Researcher: The binder, an antibody Fv, covers a surface of loops and strands on small ribosomal subunit protein uS17 from Candidatus Mesenet, where aromatic side chains lie among charged ones.

Target: MSKKVLCGTVISSKSNKTIMVSILSVARDRLYKKVVRRCKKYSVHNPYVDEFCNPYKEGDLVKIQEYRPISSTKKWIVFKEEMC

Starting design: VH: QVQLQESGAEVMKPGASVKISCKATGYTSTAQLAEWVKQRPGHGLEWIGEIDPKEGKIYYNEKFKGKATFTADTSSNTAYMQLSSLTSEDSAVYYCARLHEDELYWGQGTTLTVSS VL: DIELTQSPATLSVTPGDSVSLSCRASQSDYLIIHWYQQKSHESPRLLIKYNTVRDSGIPSRFSGSGSGTDFTLSINSVETEDFGMYFCQQHTINTATFGGGTKLEIK

Here is the predicted structure of the unmutated complex.
């Protein structure tokens, strides 16, 4: 993949064509070389809400890809590998 | 109702510069993107580049670096494209498109004629 | 840089025919493809966004499909107002490319 794709967990899907996704990252923090787990939340565009395929629910795993600004907060779109 | 108005047709001499405007009305806030497209007769659509007025990010198609310069005025929701060092190859219709909340609108096009 | 090749260059049909317009990418990179219609002396009009999603107000006879390097715009039962040019476009975070276009004309 030459494009930035992340995998995360859906934490909200109630908004119009927007899902909230939590991305877990693991980083080495501070001089003590500790492993730190961080969660970052993204507003993700889901243009496929009207299709028949599996609508996203809280707790679902989802891939997201970086995209042009769709709105001031949405610069990510659901990564849909296949159409169901 | 959203409308895009581009500046009017221009007839220019080689070597001059021109600034084309694209004003958006009917939005409740500043549009997220302005994109610029060139169309010569007998050619398809060419993407020139884009500007994100809120973040100030600008991307150019490599072919148009040095030719096109984008600016924007967020208070009037107007995007601008300046074309420099005009040649006959720059004669074309230039479209702007504005993206806001996943809605894309097109301007009417600006015809540029570069002749002696 | 990704190139988009549209075929055929010209497609001559009778109203009522069903047609498919091809857009082929030079690289497979999980592309996001948009489709535009342009009638003579008019601005382009967005038909299909995000590979498969009809834009608001677009008739259901238009549909988009495909993945990888091969993308298709389908028009089920062409109507007289459908004649014109059709362009595919890929767009990323910072670049875009249009295909060369397919002219849909009356036979």
């Amino acid at each position: 993949m030459s494009k930035k794709v992340l995998c995360g967990t859906v934490i909200s899907s109630k908004s119009n064509k927007t899902i909230m996704v939590s991305i877990l990252s693991v980083a080495r923090d501070r001089l003590y070389k500790k492993v730190v787990r961080r969660c970052k939340k993204y507003s993700v565009h889901n243009p496929y809400v009207d299709e028949f395929c599996n609508p996203y629910k809280e707790g679902d795993l989802v891939k997201i890809q970086e995209y042009r600004p769709i709105s001031s907060t949405k610069k990510w779109i659901v990564f849909k590998e296949e159409m169901c | 109702q959203v409308q895009l108005q581009e500046s009017g047709a221009e007839v220019m001499k080689p070597g001059a510069s021109v600034k084309i405007s694209c004003k958006a009305t009917g939005y409740t806030s500043t549009a997220q993107l302005a994109e610029w497209v060139k169309q010569r007769p007998g050619h398809g659509l060419e993407w020139i580049g884009e500007i994100d007025p809120k973040e100030g990010k600008i991307y150019y198609n490599e072919k148009f670096k040095g030719k096109a310069t984008f600016t924007a005025d967020t208070s009037s929701n107007t995007a601008y494209m300046q074309l420099s060092s005009l040649t006959s190859e720059d004669s074309a219709v230039y479209y702007c498109a504005r993206l806001h909340e996943d809605e894309l609108y097109w301007g009417q096009g600006t015809t540029l004629t570069v002749s002696s | 840089d990704i190139e988009l090749t549209q075929s055929p260059a010209t497609l001559s049909v009778t109203p009522g025919d069903s047609v498919s317009l091809s857009c082929r990418a030079s690289q497979s990179d999980y592309l996001i493809i948009h489709w535009y219609q342009q009638k003579s002396h008019e601005s382009p009009r967005l038909l299909i966004k995000y590979n498969t999603v009809r834009d608001s107000g677009i008739p259901s006879r238009f549909s988009g499909s495909g993945s990888g390097t091969d993308f298709t715009l389908s028009i089920n039962s062409v109507e007289t107002e459908d004649f014109g040019m059709y362009f595919c476009q890929q767009h990323t975070i910072n670049t875009a490319t249009f295909g060369g276009g397919t002219k849909l004309e009356i036979k």

Numbering runs sequentially along each chain, not by an antibody scheme. How do the chains share this surface?

Modeller: The light chain covers target P47, Y48, Y67, I77 and F79. The heavy chain covers R68 through S71, with salt bridges to R68 and K75, and both reach H45. All structures and binding effects here are predicted, and none is measured.

Researcher: Would light-chain I to M at position 93 bind less well than the starting design?

Modeller: No, it is predicted to bind better. In CDR-L3, I93 rests against target E66 and Y67. The longer, flexible methionine keeps those contacts and reaches target S2, while light-chain Y50 gains a backbone hydrogen bond to target Y48. The extra reach may be what helps. This variant becomes the working design.

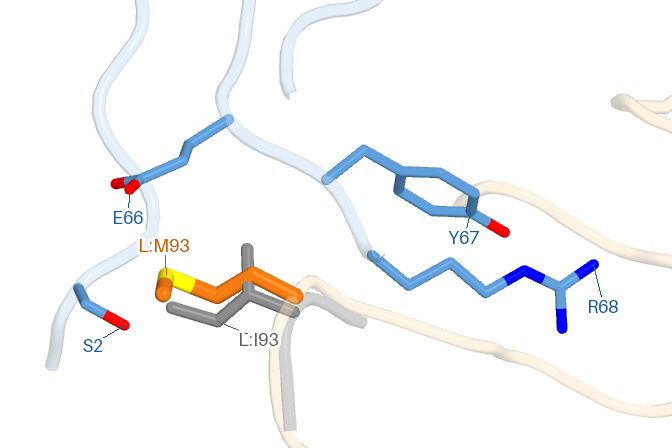
Light-chain I to M at position 93 beside target S2, E66, Y67 and R68, with the old side chain gray, the new one orange and target residues blue. Here and below, any dashes link polar atoms that lie close in one sampled model; the text counts only contacts that most of the models share.

Researcher: True or false: light-chain T to N at position 92 would outperform the working design.

Modeller: False, it is expected to underperform badly. T92, also in CDR-L3, only grazes target Y67 and R68, yet asparagine leaves no reliable placement on the target. Such light contacts don't explain the loss; perhaps the branched threonine helps shape the loop. T92 stays.

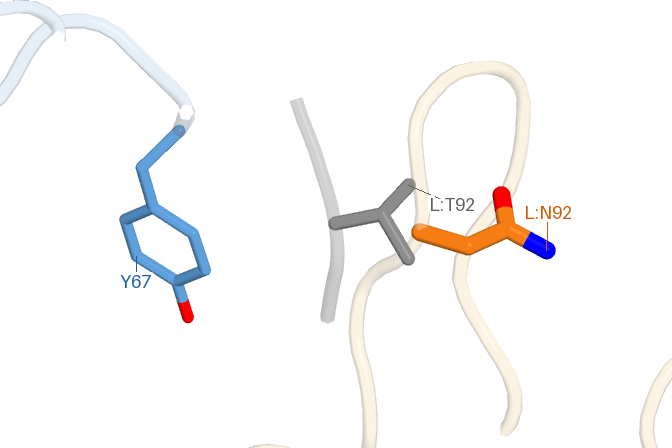
Light-chain T to N at position 92, overlaid on the earlier pose near target Y67.

Researcher: Which way does affinity move with light-chain V to F at position 53?

Modeller: Downward, in the prediction. Both side chains lie against target P47 and Y48 from CDR-L2. Despite new contacts elsewhere with target S72 and E81, light-chain Y50 loses its hydrogen bond to Y48, and heavy-chain D102 stops packing against target H45. The bulkier ring probably disturbs its neighbours' fit, so valine is kept.

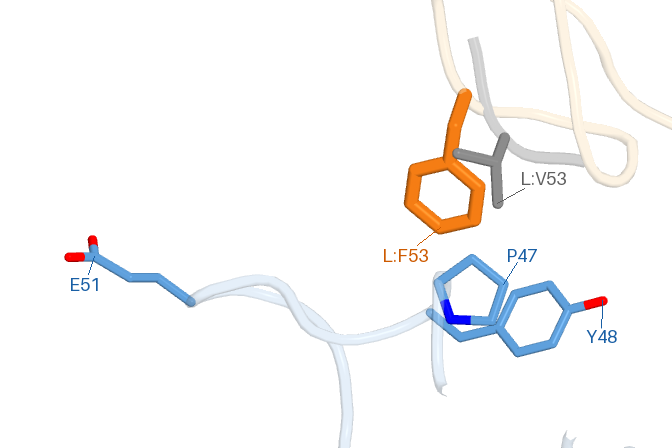
Light-chain V to F at position 53, with target P47, Y48 and E51.

Researcher: For light-chain Y to L at position 30, what is the direction of any change in binding?

Modeller: Downward: predicted binding deteriorates sharply. Y30 in CDR-L1 leans on target F79, whereas the leucine variant has no dependable bound structure. Leucine is hydrophobic but shorter and not flat, so it may be a poor partner for that aromatic ring. The tyrosine remains.

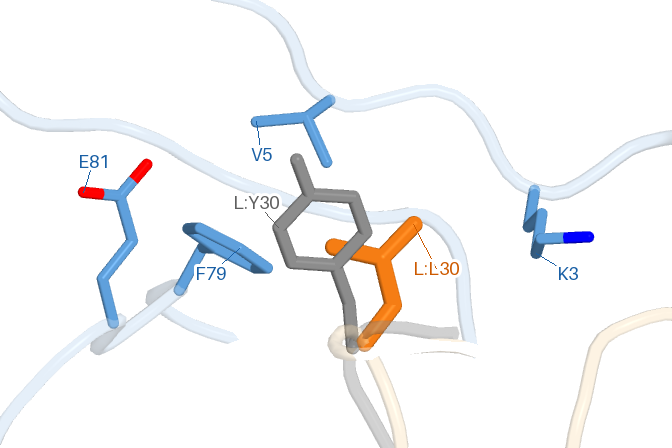
Light-chain Y to L at position 30, superimposed on the earlier pose with target K3, V5, F79 and E81.

Researcher: True or false: heavy-chain E to Q at position 55 binds less tightly than the working design.

Modeller: True, it is modelled to bind less tightly. E55 in CDR-H2 forms a salt bridge with target K75. Glutamine still touches the lysine but has no charge to pair with it, which likely accounts for the decline. Backbone hydrogen bonds from light-chain Y50 to target Y48 and light-chain H91 to target Y67 also disappear. Glutamate is retained.

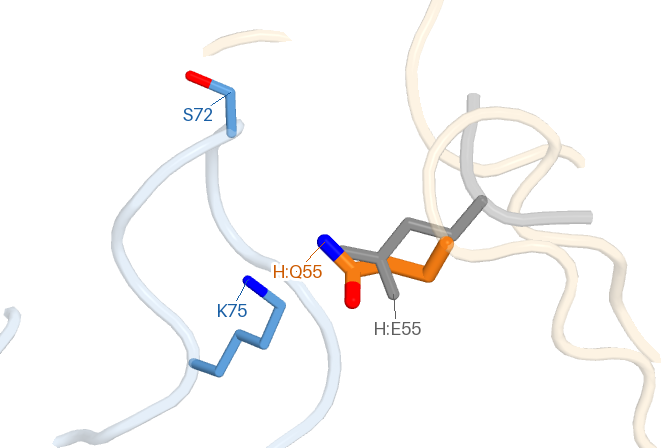
Heavy-chain E to Q at position 55, near target S72 and K75.

Researcher: Would light-chain Y to H at position 50 bind less well?

Modeller: Yes, far less well, by prediction. From CDR-L2, Y50 nestles among target H45, P47, Y48, Y67 and I77, besides its hydrogen bond to Y48. With histidine, the complex cannot be placed with confidence. A smaller, more polar ring presumably fills this largely hydrophobic site poorly, and the replacement is dropped.

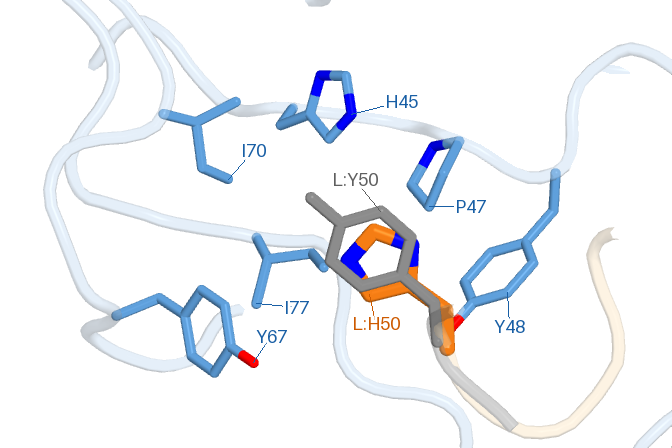
Light-chain Y to H at position 50, laid over the earlier pose among target H45, P47, Y48, Y67, I70 and I77.

Researcher: True or false: heavy-chain E to D at position 55 would outperform the working design.

Modeller: False, it is predicted to fall far behind, with no trustworthy pose. Aspartate keeps the charge but is one carbon shorter, and may not reach target K75 as glutamate does. Together with the glutamine result, this suggests that both length and charge matter. E55 stays.

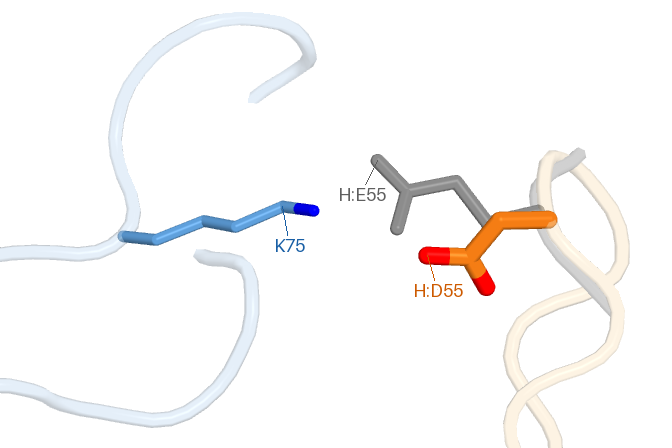
Heavy-chain E to D at position 55, set on the earlier pose beside target K75.

Researcher: Which direction does affinity take with heavy-chain D to M at position 102?

Modeller: Steeply downward, as computed. D102 in CDR-H3 hydrogen-bonds to target H45, packs against H45 and I70, and pairs its backbone with that of I70. The methionine variant finds no convincing arrangement. Its long, nonpolar side chain is probably a poor substitute for a carboxylate beside histidine, so aspartate remains.

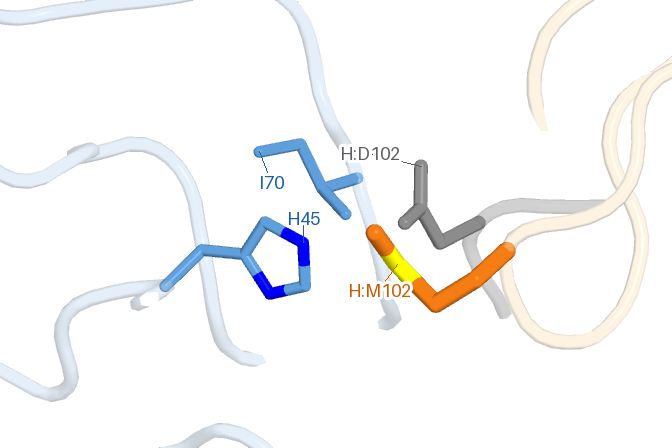
Heavy-chain D to M at position 102, overlaid on the earlier pose with target H45 and I70.

Researcher: For light-chain Y to F at position 50, which way does binding change, if at all?

Modeller: Downward: modelled binding deteriorates greatly, and the pose becomes uncertain. Phenylalanine keeps the ring that sits among target H45, P47, Y48, Y67 and I77, and lacks only the hydroxyl. I infer that the hydroxyl matters too, perhaps through the hydrogen bond to Y48. Y50 is kept.

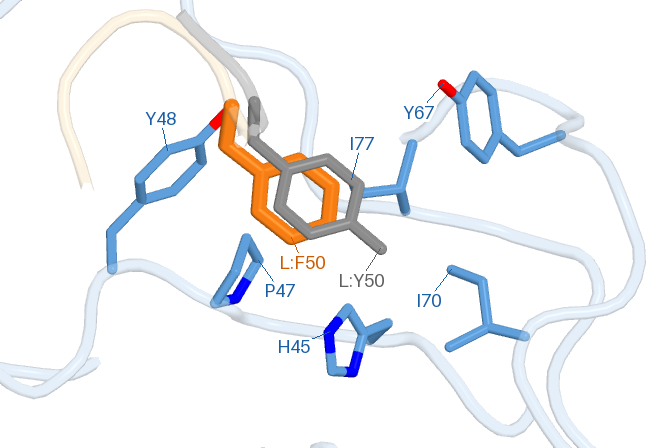
Light-chain Y to F at position 50, placed on the earlier pose amid target H45, P47, Y48, Y67, I70 and I77.

Researcher: True or false: heavy-chain D to S at position 102 binds less tightly than the working design.

Modeller: True, it is expected to bind much less tightly, and no reliable complex emerges. Serine can form hydrogen bonds, but it is shorter and neutral, and may fail to engage target H45 and I70 as aspartate does. Polarity alone seems insufficient, so the working design is unchanged.

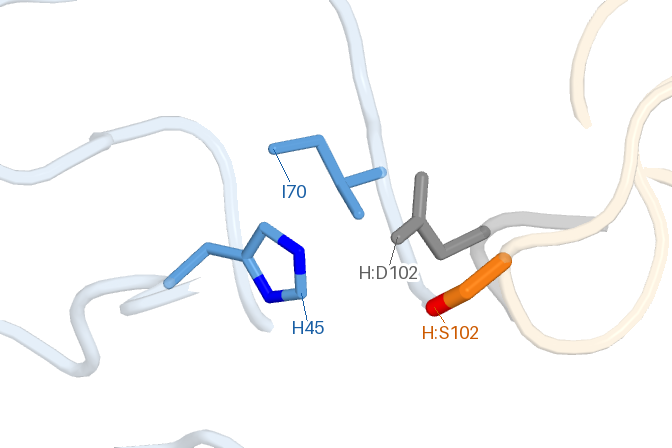
Heavy-chain D to S at position 102, superimposed on the earlier pose near target H45 and I70.

Researcher: Would heavy-chain L to Y at position 33 bind less well?

Modeller: No, it is predicted to bind better. In CDR-H1, tyrosine meets target R68 and P69 just as leucine does, but a flat ring may suit arginine and proline better. Heavy-chain L99 gains packing with target I70 and heavy-chain E55 with target K75, while heavy-chain Q32 and E101 release target S71. Y33 joins light-chain M93 in the working design.

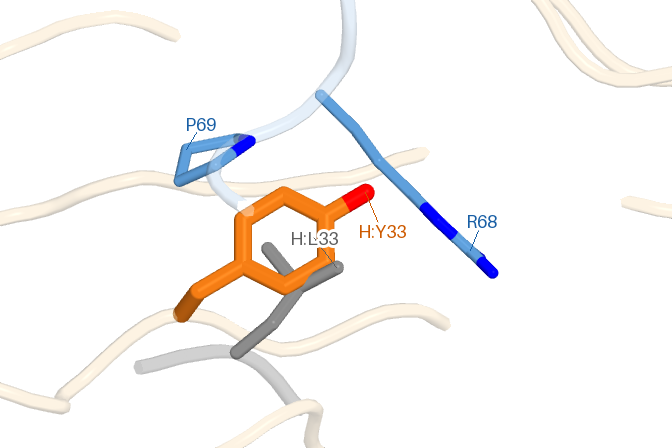
Heavy-chain L to Y at position 33, against target R68 and P69.

Researcher: True or false: heavy-chain Y to F at position 33 would outperform the working design.

Modeller: False, the prediction has it underperforming by a wide margin, without a credible pose. A ring against target R68 and P69 is apparently not enough. Perhaps so large a side chain needs a polar tip here, whereas the smaller leucine manages without. The contacts show no hydrogen bond for Y33, so they leave this unexplained. Tyrosine stays.

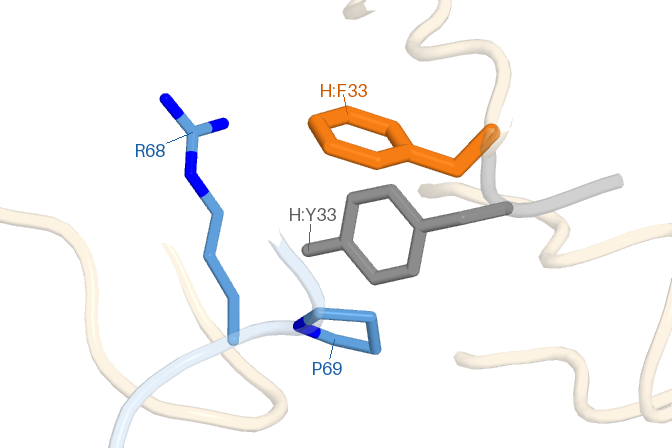
Heavy-chain Y to F at position 33, laid over the earlier pose with target R68 and P69.

Researcher: Where does affinity go with heavy-chain K to R at position 57?

Modeller: Nowhere; predicted affinity stays about level. K57 in CDR-H2 just brushes target E66, while arginine settles against target P69. Both are long and positive, and the new contact seems to add little. The working design keeps lysine.

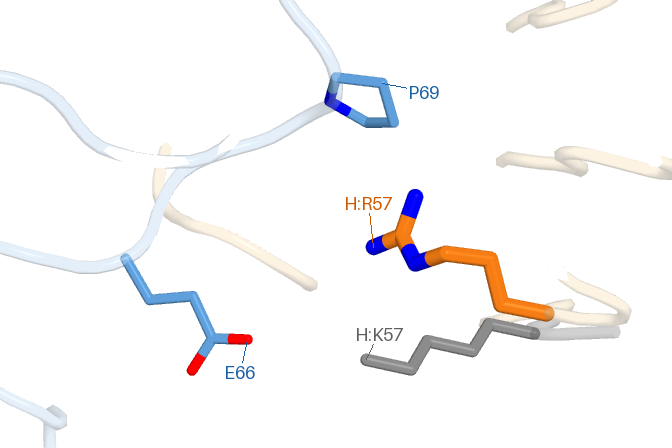
Heavy-chain K to R at position 57, with target E66 and P69.

Researcher: For light-chain T to W at position 52, what is the direction of any change?

Modeller: Upward: computed binding improves. In the working design, T52 in CDR-L2 hardly reaches target Y48. Tryptophan spreads across Y48 and the target's tail at K80, E81, E82 and M83. Light-chain Y30 also gains packing with target V5 and a backbone hydrogen bond to target Q65. The broad ring likely covers surface that threonine leaves unused, and W52 is carried forward.

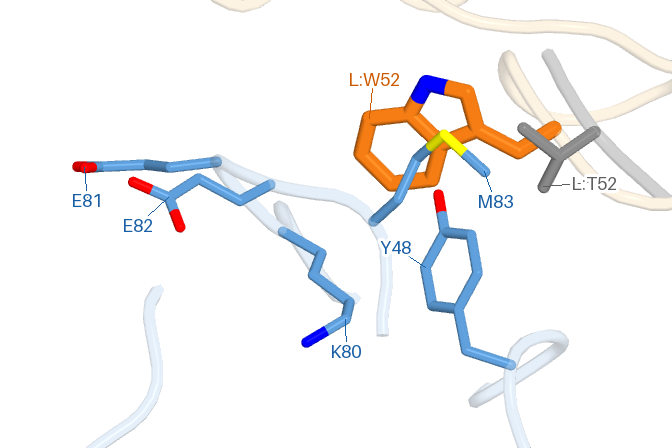
Light-chain T to W at position 52, beside target Y48, K80, E81, E82 and M83.

Researcher: True or false: light-chain Y to D at position 50 binds less tightly than the working design.

Modeller: True, far less tightly in the model, which gives no secure placement. Y50 now packs against target H45, P47, Y48 and I77 and still hydrogen-bonds to Y48. Aspartate removes the ring and would put a charge among mostly nonpolar neighbours. As with histidine and phenylalanine, the site seems to need the whole tyrosine, which stays.

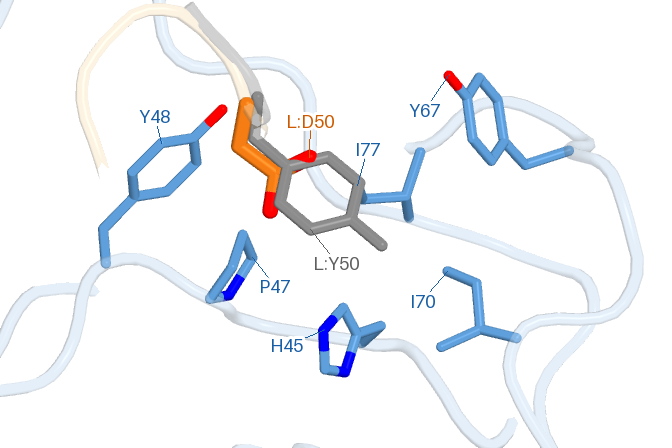
Light-chain Y to D at position 50, set on the earlier pose among target H45, P47, Y48, Y67, I70 and I77.

Researcher: Would heavy-chain D to Q at position 102 bind less well?

Modeller: Yes, it is predicted to bind much less well, with its position on the target unresolved. Glutamine is polar, but longer than aspartate and uncharged. Methionine and serine also lack the charge, so a compact carboxylate may be what fits beside target H45 and I70. D102 is retained.

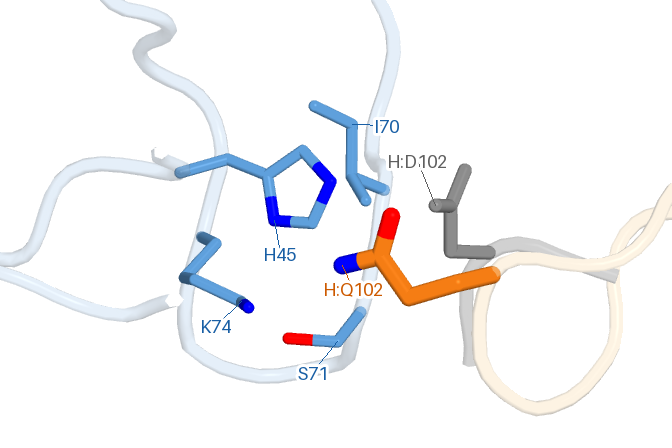
Heavy-chain D to Q at position 102, overlaid on the earlier pose with target H45, I70, S71 and K74.

Researcher: Which design is best overall?

Modeller: The one combining light-chain M93 and W52 with heavy-chain Y33. It has a confidently modelled interface and is predicted to bind far better than the starting design.

Final design: VH: QVQLQESGAEVMKPGASVKISCKATGYTSTAQYAEWVKQRPGHGLEWIGEIDPKEGKIYYNEKFKGKATFTADTSSNTAYMQLSSLTSEDSAVYYCARLHEDELYWGQGTTLTVSS VL: DIELTQSPATLSVTPGDSVSLSCRASQSDYLIIHWYQQKSHESPRLLIKYNWVRDSGIPSRFSGSGSGTDFTLSINSVETEDFGMYFCQQHTMNTATFGGGTKLEIK

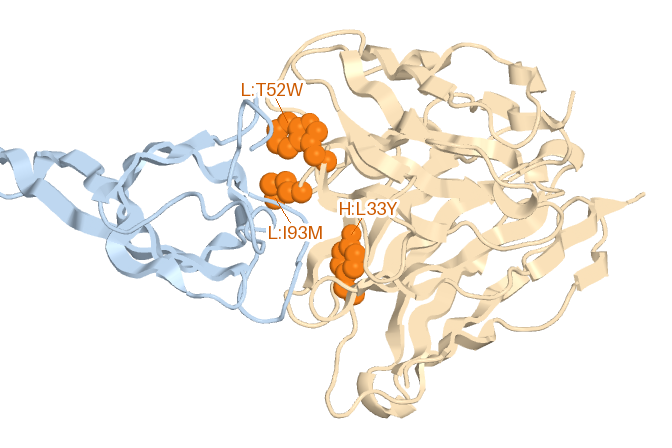
The whole final complex, with the target pale blue, the binder pale orange and side chains that differ from the start as orange spheres.

Researcher: What does this target want from a binder?

Modeller: The predictions favor tyrosines at light-chain 50, among target H45, P47, Y48 and I77; at light-chain 30, against F79; and at heavy-chain 33, over R68 and P69. They favor acids of the right length: heavy-chain D102 for target H45 and heavy-chain E55 for K75. Heavy-chain E35 and light-chain H91 also hold target R68, though no variant tests them.

Larger side chains are favored at light-chain 52, where tryptophan reaches the target's tail, and light-chain 93, where methionine lies along E66 and Y67. Heavy-chain 57 accepts lysine or arginine. The predictions argue against phenylalanine at light-chain 53, asparagine at light-chain 92, neutralizing the acids at heavy-chain 55 and 102, shortening heavy-chain E55, and removing the hydroxyl from light-chain Y50 or heavy-chain Y33.